Engineer: The target is a bacterial Dabb family protein: MPIRHLVLLKFKPEVSAQQQAELEHAFCALQDAIADVISLEWGRNNSPEGLVKGFTHCFNLTFADDTGRARYLPHPVHQAFVAQLKPALDDVLVFDYTV

The starting antibody Fv, numbered sequentially along each chain, is: VH: DVQLQESGPSLVKPSQTLSLTCSVTGDSISLKLLSWIRKFPGNRLEYMGYVIAVFLTFYNPSLKSRISITRDTSKNQYYLDLNSVTTEDTATYYCANAPPRYWGQGTLVTVSA VL: DIVLTQSPATLSVTPGNSVSLSCRASQSVKDFLHWYQQKSHESPRLLIKFGNEPLSGIPSRFSGSGSGTDFTLSINSVETEDFGMYFCQQFWKFPFTFGGGTKLEIK

This is the structural model for those sequences.
């Protein structure tokens, strides 16, 4: 049963566009580094409704099943990325569901 | 088909900097994790360090900031610099992706006076 | 650092017989243990990932088992092309580390 893993990011105001771009590229590189990530797509928030709540980025990862997600979350490459990402964030929202 | 190829000098004098290039074909390095691994005489392997998207680098503490891994995306290349080498740095040097599935062929670097 | 201890250091075998190679970790690496083969003058070749998952194209005579601290690579009916070095590698905690290797040689 495939799983969608949505990660919405709210960056701190002092994080520059260059720093954001570096973290975007590092997040995208996880797809190649961690085989359990079947697909990754992402985008910047362009919703016109005024309901964005400061979240500017969404990353949507797909795992083949619960096992894939269970390997991904503690994966040392993912954890190394999180250690770089987390200090740049004011907030993060994670929403997972089964397809 | 990702292919990796190491290049650089085969002989380096003690106290100099060992500099190697990893050329990548078949994919762009902007979205890749790349590793440097070396094999000493006697078959001991050491994971030297790795890079995520060229700006997030992680070095083995045993190399004590002697190591630098950098890249040039316009050439699709990664670089290894190892400073202040001694004869104990004599090894075959490999670049590899992650998990290390695709390895370069390796290049032997001898450190000798 | 996590130390991986491989045994035996050398294993002499007649082709057609089966062998088991051991890798023991100094602390749990969960399932994050990989097995590599390296023949003379070649680069390492990834055989088994996550303890028991063969890569596509790896002969079915290769299998892996174990988790946590104790892992085994099994080769059923060894063929002459299988002789060489075998390494385990943990990919759980940086710095990632390799075992000392087992040399598989003809008896």
């Amino acid at each position: 049963m495939p799983i969608r893993h949505l990660v919405l990011l709210k960056f701190k105001p002092e994080v520059s566009a260059q720093q954001q771009a570096e973290l975007e590229h590092a997040f995208c590189a996880l797809q190649d580094a961690i085989a359990d990530v079947i697909s990754l797509e992402w985008g910047r928030n362009n919703s016109p409704e005024g309901l964005v709540k400061g979240f500017t980025h969404c990353f949507n990862l797909t795992f083949a099943d619960d096992t894939g997600r269970a390997r991904y979350l503690p994966h040392p490459v993912h954890q190394a990325f999180v250690a770089q990402l987390k200090p740049a964030l004011d907030d993060v929202l994670v929403f997972d569901y089964t397809v | 088909d990702v292919q990796l190829q190491e290049s650089g000098p085969s002989l380096v004098k003690p106290s100099q900097t060992l500099s190697l290039t990893c050329s990548v074909t078949g994919d762009s390095i902007s979205l890749k994790l790349l590793s440097w691994i070396r094999k000493f005489p006697g078959n001991r392997l050491e994971y030297m360090g790795y890079v995520i998207a060229v700006f997030l680098t992680f070095y083995n503490p045993s190399l004590k900031s002697r190591i630098s891994i950098t890249r040039d995306t316009s050439k699709n290349q990664y670089y290894l610099d190892l400073n202040s080498v001694t004869t104990e740095d004599t090894a075959t040097y490999y670049c590899a992706n992650a998990p290390p599935r695709y390895w370069g062929q390796g290049t032997l670097v001898t450190v000798s006076a | 650092d996590i130390v991986l201890t491989q045994s035996p250091a050398t294993l002499s075998v007649t082709p057609g017989n089966s062998v088991s190679l051991s890798c023991r970790a100094s602390q749990s690496v969960k399932d994050f243990l990989h097995w590599y083969q390296q023949k003379s003058h070649e680069s390492p070749r990834l055989l088994i990932k996550f303890g028991n998952e063969p890569l596509s194209g790896i002969p079915s005579r290769f299998s892996g088992s174990g988790s946590g601290t104790d892992f085994t690579l099994s080769i059923n009916s060894v063929e002459t092309e299988d002789f060489g070095m075998y390494f385990c590698q943990q990919f759980w905690k940086f710095p990632f580390t390799f075992g000392g290797g087992t040399k598989l040689e003809i008896k």

Analyst: All structures and binding effects here come from computation, not measurement.

Engineer: The first variant has heavy Ile52→Leu in CDR-H2 and Ala98→Gly in CDR-H3. Ile52 rests on target Val77, and Ala98 grazes target Ala33. Is it predicted to bind more strongly or more weakly?

Analyst: Much more strongly, so it becomes the parent. Leu52 adds target Ala29, and the backbones of heavy Gly98 and Leu33 hydrogen-bond to target Asp32. Losing a methyl may let Asp32 approach, though either mutation could be responsible.

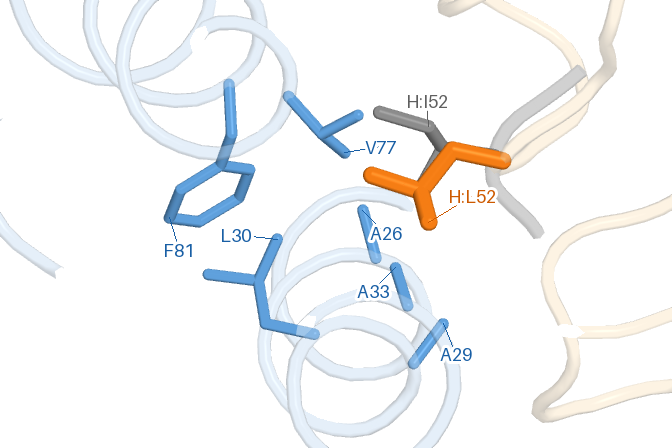
Heavy Ile52→Leu near target Ala29 and Val77, with the old side chain gray, the new one orange and target residues blue. Here and below, any dashes link polar atoms that lie close in one sampled model; the description keeps to bonds found in a majority of the models.

Engineer: Next come heavy Leu31→Val and light Glu53→Leu and Phe96→Arg. Leu31 brushes target His25 and Cys28, Glu53 salt-bridges target Arg71, and Phe96 lies against target Pro76. What would you expect for binding?

Analyst: Probably a large weakening. Val31 settles against His25 and Cys28, but the salt bridge disappears and Arg96 only skims target Ala33. Sacrificing a charge pair and a nonpolar contact plausibly outweighs the gain.

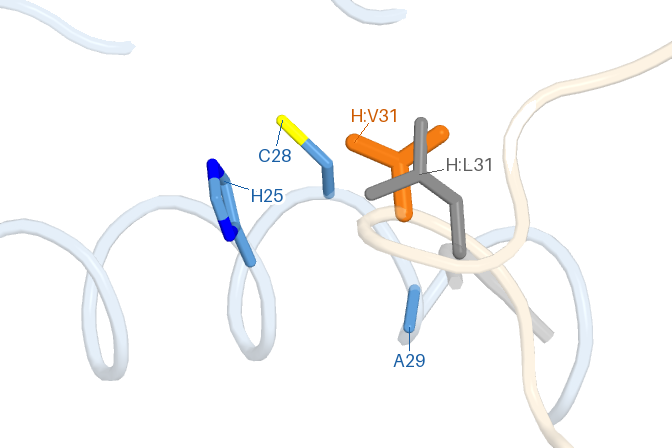
Heavy Leu31→Val near target His25 and Cys28.

Engineer: In CDR-H2, heavy Val54 grazes target Glu22 and Phe55 leans on it. How should Val54→Ile with Phe55→Gly rank against the parent?

Analyst: Far below, by prediction. No reliable bound arrangement emerges, so contacts cannot explain the drop.

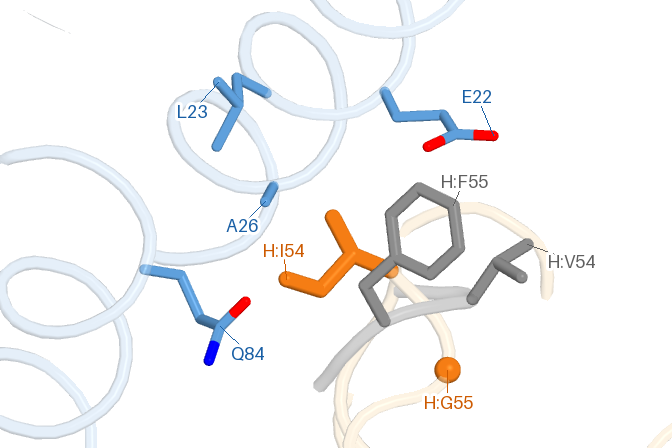
Heavy Val54→Ile and Phe55→Gly near target Glu22 and Leu23.

Engineer: Do heavy Leu31→Phe and light Phe50→Gly and Phe91→Tyr make it stickier? Leu31 brushes target His25 and Cys28, Phe50 covers target Asp36 and Arg71, and Phe91 meets target His75.

Analyst: No, it is predicted to be about equally sticky, and the parent stays. Phe31 presses on His25 and Cys28, Tyr91 keeps His75, and light Lys49 hydrogen-bonds to the backbone of target Ala35. These gains may offset Gly50 scarcely reaching Arg71.

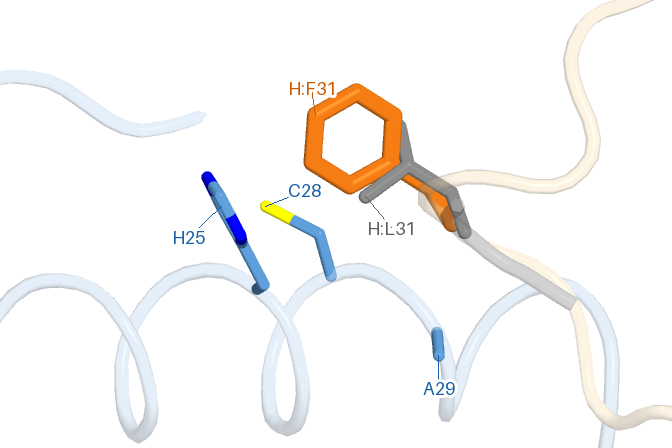
Heavy Leu31→Phe near target His25 and Cys28.

Engineer: Heavy Phe55→Gly now comes with light Lys30→Arg. Phe55 leans on target Glu22, while Lys30 has no lasting contact. Beneficial, detrimental or neutral?

Analyst: Strongly detrimental, as modelled. Gly55 loses the target, Arg30 only skims target Ala70 and Pro74, and heavy Gly98 loses its hydrogen bond. Both Gly55 variants fare badly, suggesting the ring matters, though neither isolates it.

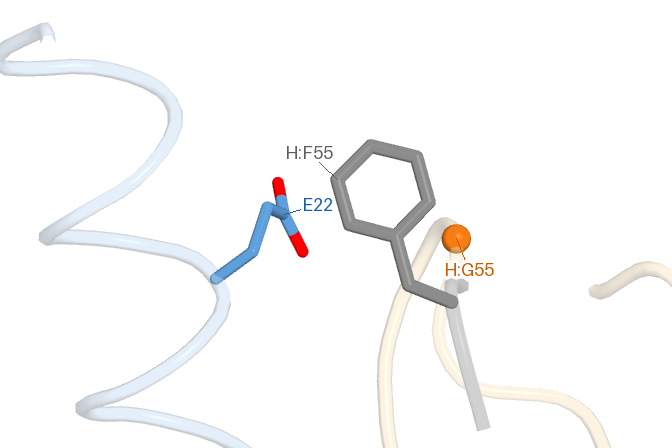
Heavy Phe55→Gly near target Glu22.

Engineer: Rate heavy Leu34→Ser and Val54→Ile with light Phe91→Ile for affinity. Leu34 has no stable contact, Val54 grazes target Glu22, and Phe91 meets target His75.

Analyst: Positive, the prediction says, and this becomes the parent. Ser34 stays uninvolved, Ile54 still grazes Glu22, and Ile91 lightly touches target His75 and Pro76. Light Phe96 gains target Val77 as heavy Leu52 loses it. A smaller residue 91 may let CDR-L3 resettle, but the contacts offer no clear explanation.

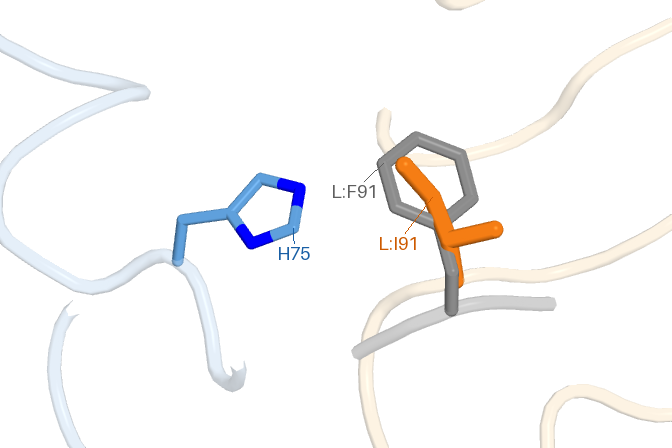
Light Phe91→Ile near target His75.

Engineer: Heavy Asn97 just reaches target Asp32, and light Phe96 sits on target Pro76 and Val77. Is Asn97→Leu with Phe96→Trp a stronger binder or a weaker one?

Analyst: A weaker one, as computed. Leu97 leaves Asp32, and Trp96 keeps both partners. Heavy Leu56 and Phe58 lose target Gln84 and Ala80, so the larger ring may shift the fit.

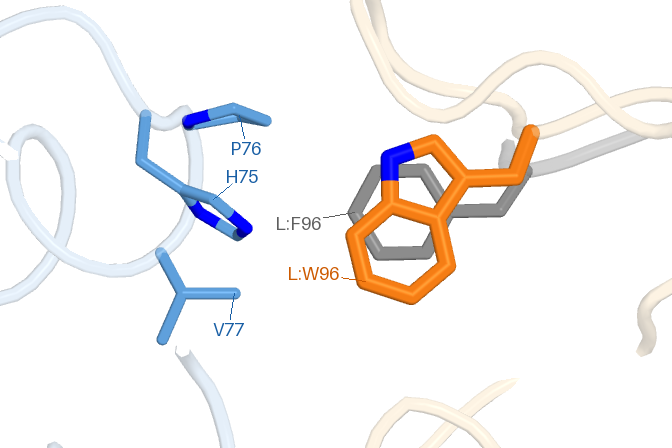
Light Phe96→Trp near target Pro76 and Val77.

Engineer: What should heavy Leu52→Phe and light Phe50→Lys do to binding? Leu52 contacts target Ala29, and Phe50 covers target Asp36 and Arg71.

Analyst: Probably weaken it greatly. The complex has no trustworthy predicted structure, so crowding by Phe52 or repulsion between Lys50 and Arg71 is only a guess.

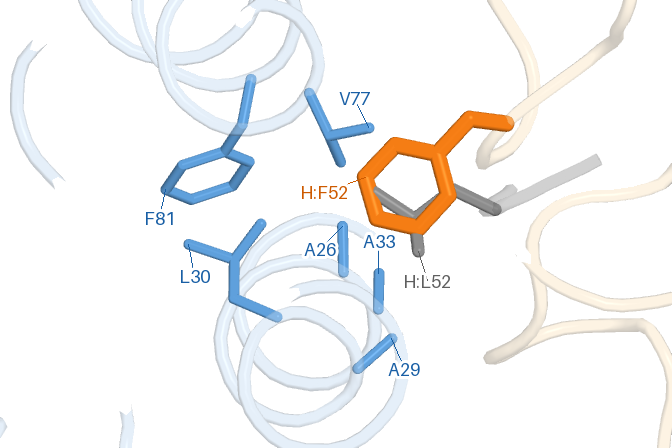
Heavy Leu52→Phe near target Ala29 and Val77.

Engineer: Where does heavy Gly98→Leu with light Asp31→Pro rank? The Gly98 backbone hydrogen-bonds to target Asp32, and Asp31 salt-bridges target Arg71.

Analyst: Below the parent in predicted binding. Leu98 makes only glancing contacts, and Pro31 touches Arg71 without a charge to pair with it. Heavy Asn97 gains a hydrogen bond to Asp32, apparently too little to replace both lost interactions.

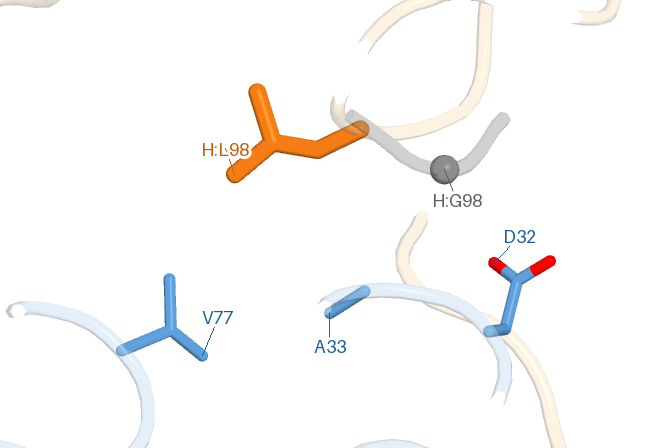
Heavy Gly98→Leu near target Asp32 and Ala33.

Engineer: Is it stickier with heavy Ser30→Leu, Phe55→Tyr and Gly98→Asn? Ser30 brushes target His25 and Ala29, Phe55 contacts target Glu22, Leu23 and Gln84, and Gly98 bonds to target Asp32.

Analyst: No, the model makes it far less sticky. Leu30 loses contact, Tyr55 keeps only Glu22, and Asn98 gives up the backbone bond. Even a polar side chain at 98 may obstruct Asp32.

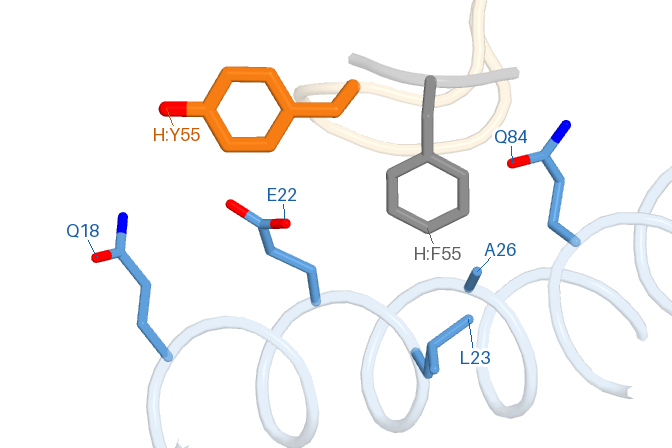
Heavy Phe55→Tyr near target Glu22, Leu23 and Gln84.

Engineer: Which label suits light Phe32→Thr with Phe96→Trp? Phe32 lies against target Arg71 and His75, and Phe96 against target Pro76 and Val77.

Analyst: Detrimental, by a large predicted margin. Thr32 keeps only Arg71, probably being too short to span both, while Trp96 trades Pro76 for His75. As in the earlier Trp96 variant, heavy Phe58 loses target Ala80.

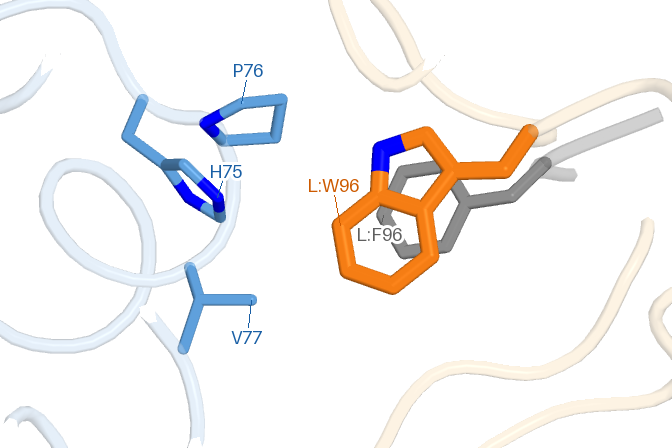
Light Phe96→Trp near target His75, Pro76 and Val77.

Engineer: Heavy Ala53 grazes target Ala26, and heavy Phe58 rests on target Ala80. Are Ala53→Gly and Phe58→Trp positive, negative or null for affinity?

Analyst: Most likely positive, and the prediction makes this the parent. Gly53 skims target His25, Ala26 and Ala29, while Trp58 has no lasting contact. Heavy Ser30, Tyr50 and Leu52 gain target His25, Val77 and Leu30 respectively, though heavy Phe55 and Leu56 shed contacts. Glycine may let CDR-H2 nestle against the helix, but its effect is not isolated.

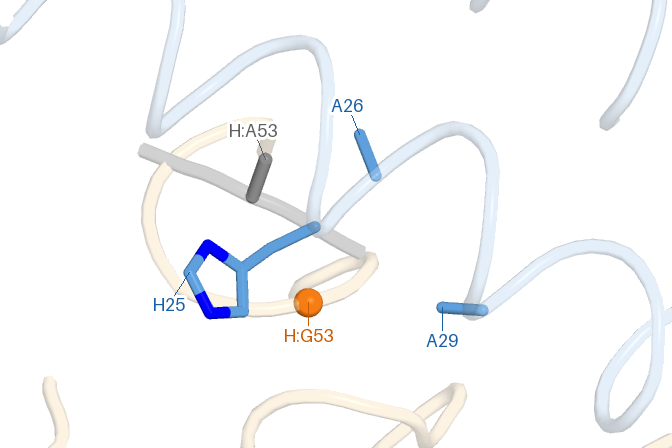
Heavy Ala53→Gly near target His25, Ala26 and Ala29, with the old binder laid onto the new pose.

Engineer: Heavy Ser30 now contacts target His25, and light Asp31 salt-bridges target Arg71. Stronger or weaker with Ser30→Thr and Asp31→Glu?

Analyst: Neither; predicted binding is equivalent, so the parent stays. Thr30 keeps His25, and Glu31 keeps the salt bridge while also lying against Arg71. Both preserve the original chemistry, which probably explains it.

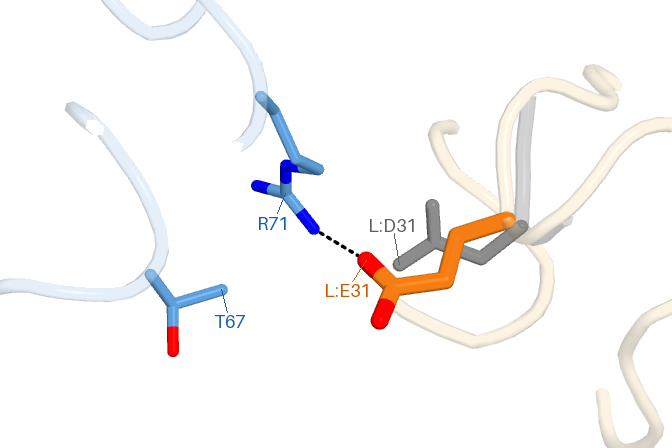
Light Asp31→Glu near target Arg71.

Engineer: What do you expect from heavy Leu33→Ala with light Lys93→Glu? Leu33 contacts target Ala33 and bonds through its backbone to target Asp32. Lys93 brushes target Pro76.

Analyst: Probably weaker binding. Both positions keep those contacts, but light Phe94 loses target Ala80. Less nonpolar bulk or the reversed charge could be responsible.

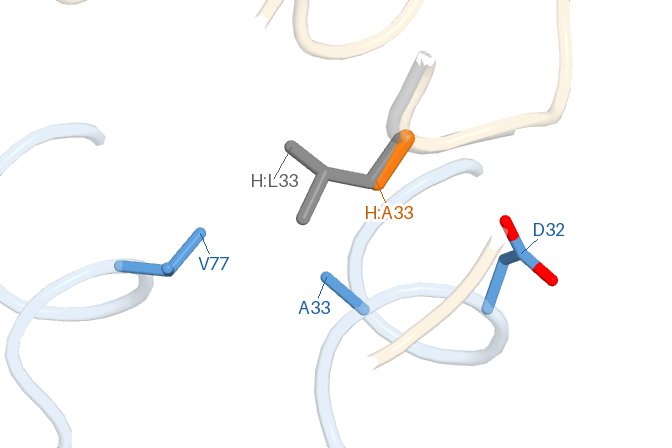
Heavy Leu33→Ala near target Asp32 and Ala33.

Engineer: How does heavy Gly98→Tyr with light Lys93→Met rank? Gly98 bonds to target Asp32, and Lys93 brushes target Pro76.

Analyst: Far below the parent, as predicted. Met93 still brushes Pro76, but Tyr98 loses the hydrogen bond, and heavy Leu52 and Ile54 lose target Phe81 and Glu22. Every variant replacing Gly98 loses that bond, suggesting little room for a side chain.

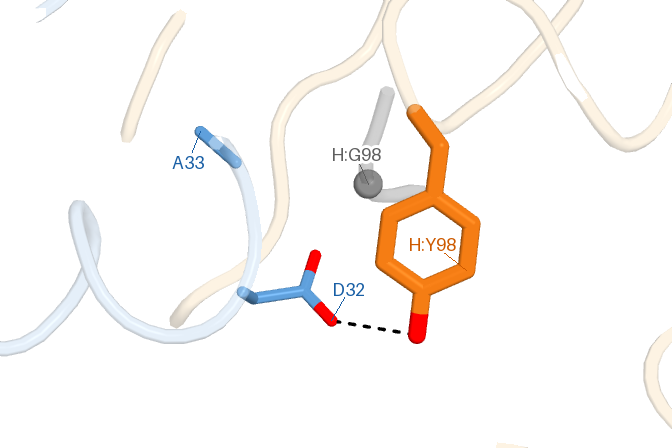
Heavy Gly98→Tyr near target Asp32 and Ala33.

Engineer: Which design is best overall, and what does this target want?

Analyst: The current parent, predicted to bind far better than the start. It carries heavy Leu34→Ser, Ile52→Leu, Ala53→Gly, Val54→Ile, Phe58→Trp and Ala98→Gly, plus light Phe91→Ile: VH: DVQLQESGPSLVKPSQTLSLTCSVTGDSISLKLSSWIRKFPGNRLEYMGYVLGIFLTWYNPSLKSRISITRDTSKNQYYLDLNSVTTEDTATYYCANGPPRYWGQGTLVTVSA VL: DIVLTQSPATLSVTPGNSVSLSCRASQSVKDFLHWYQQKSHESPRLLIKFGNEPLSGIPSRFSGSGSGTDFTLSINSVETEDFGMYFCQQIWKFPFTFGGGTKLEIK

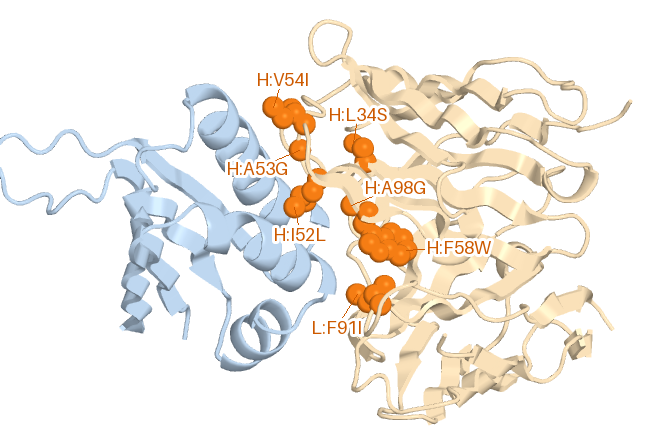
The whole final complex, with the target pale blue, the binder pale orange and side chains that differ from the start as orange spheres.

The predictions favor glycine at heavy 98, whose backbone joins that of heavy Leu33 in bonding to target Asp32, while heavy Lys32 supplies a salt bridge. They favor nonpolar side chains against the target's helices: heavy Leu52 among Ala26, Ala29, Leu30, Val77 and Phe81, heavy Phe55 on Glu22, and heavy Leu56 on Phe81 and Gln84. Target Arg71 suits acids at light 31 and 53, with phenylalanines at light 32 and 50, while target Pro76 and Val77 suit light Phe94 and Phe96.

Although every variant combines mutations, the predictions argue against side chains at heavy 98, glycine at heavy 55, tryptophan or arginine at light 96, and removing the acids around target Arg71.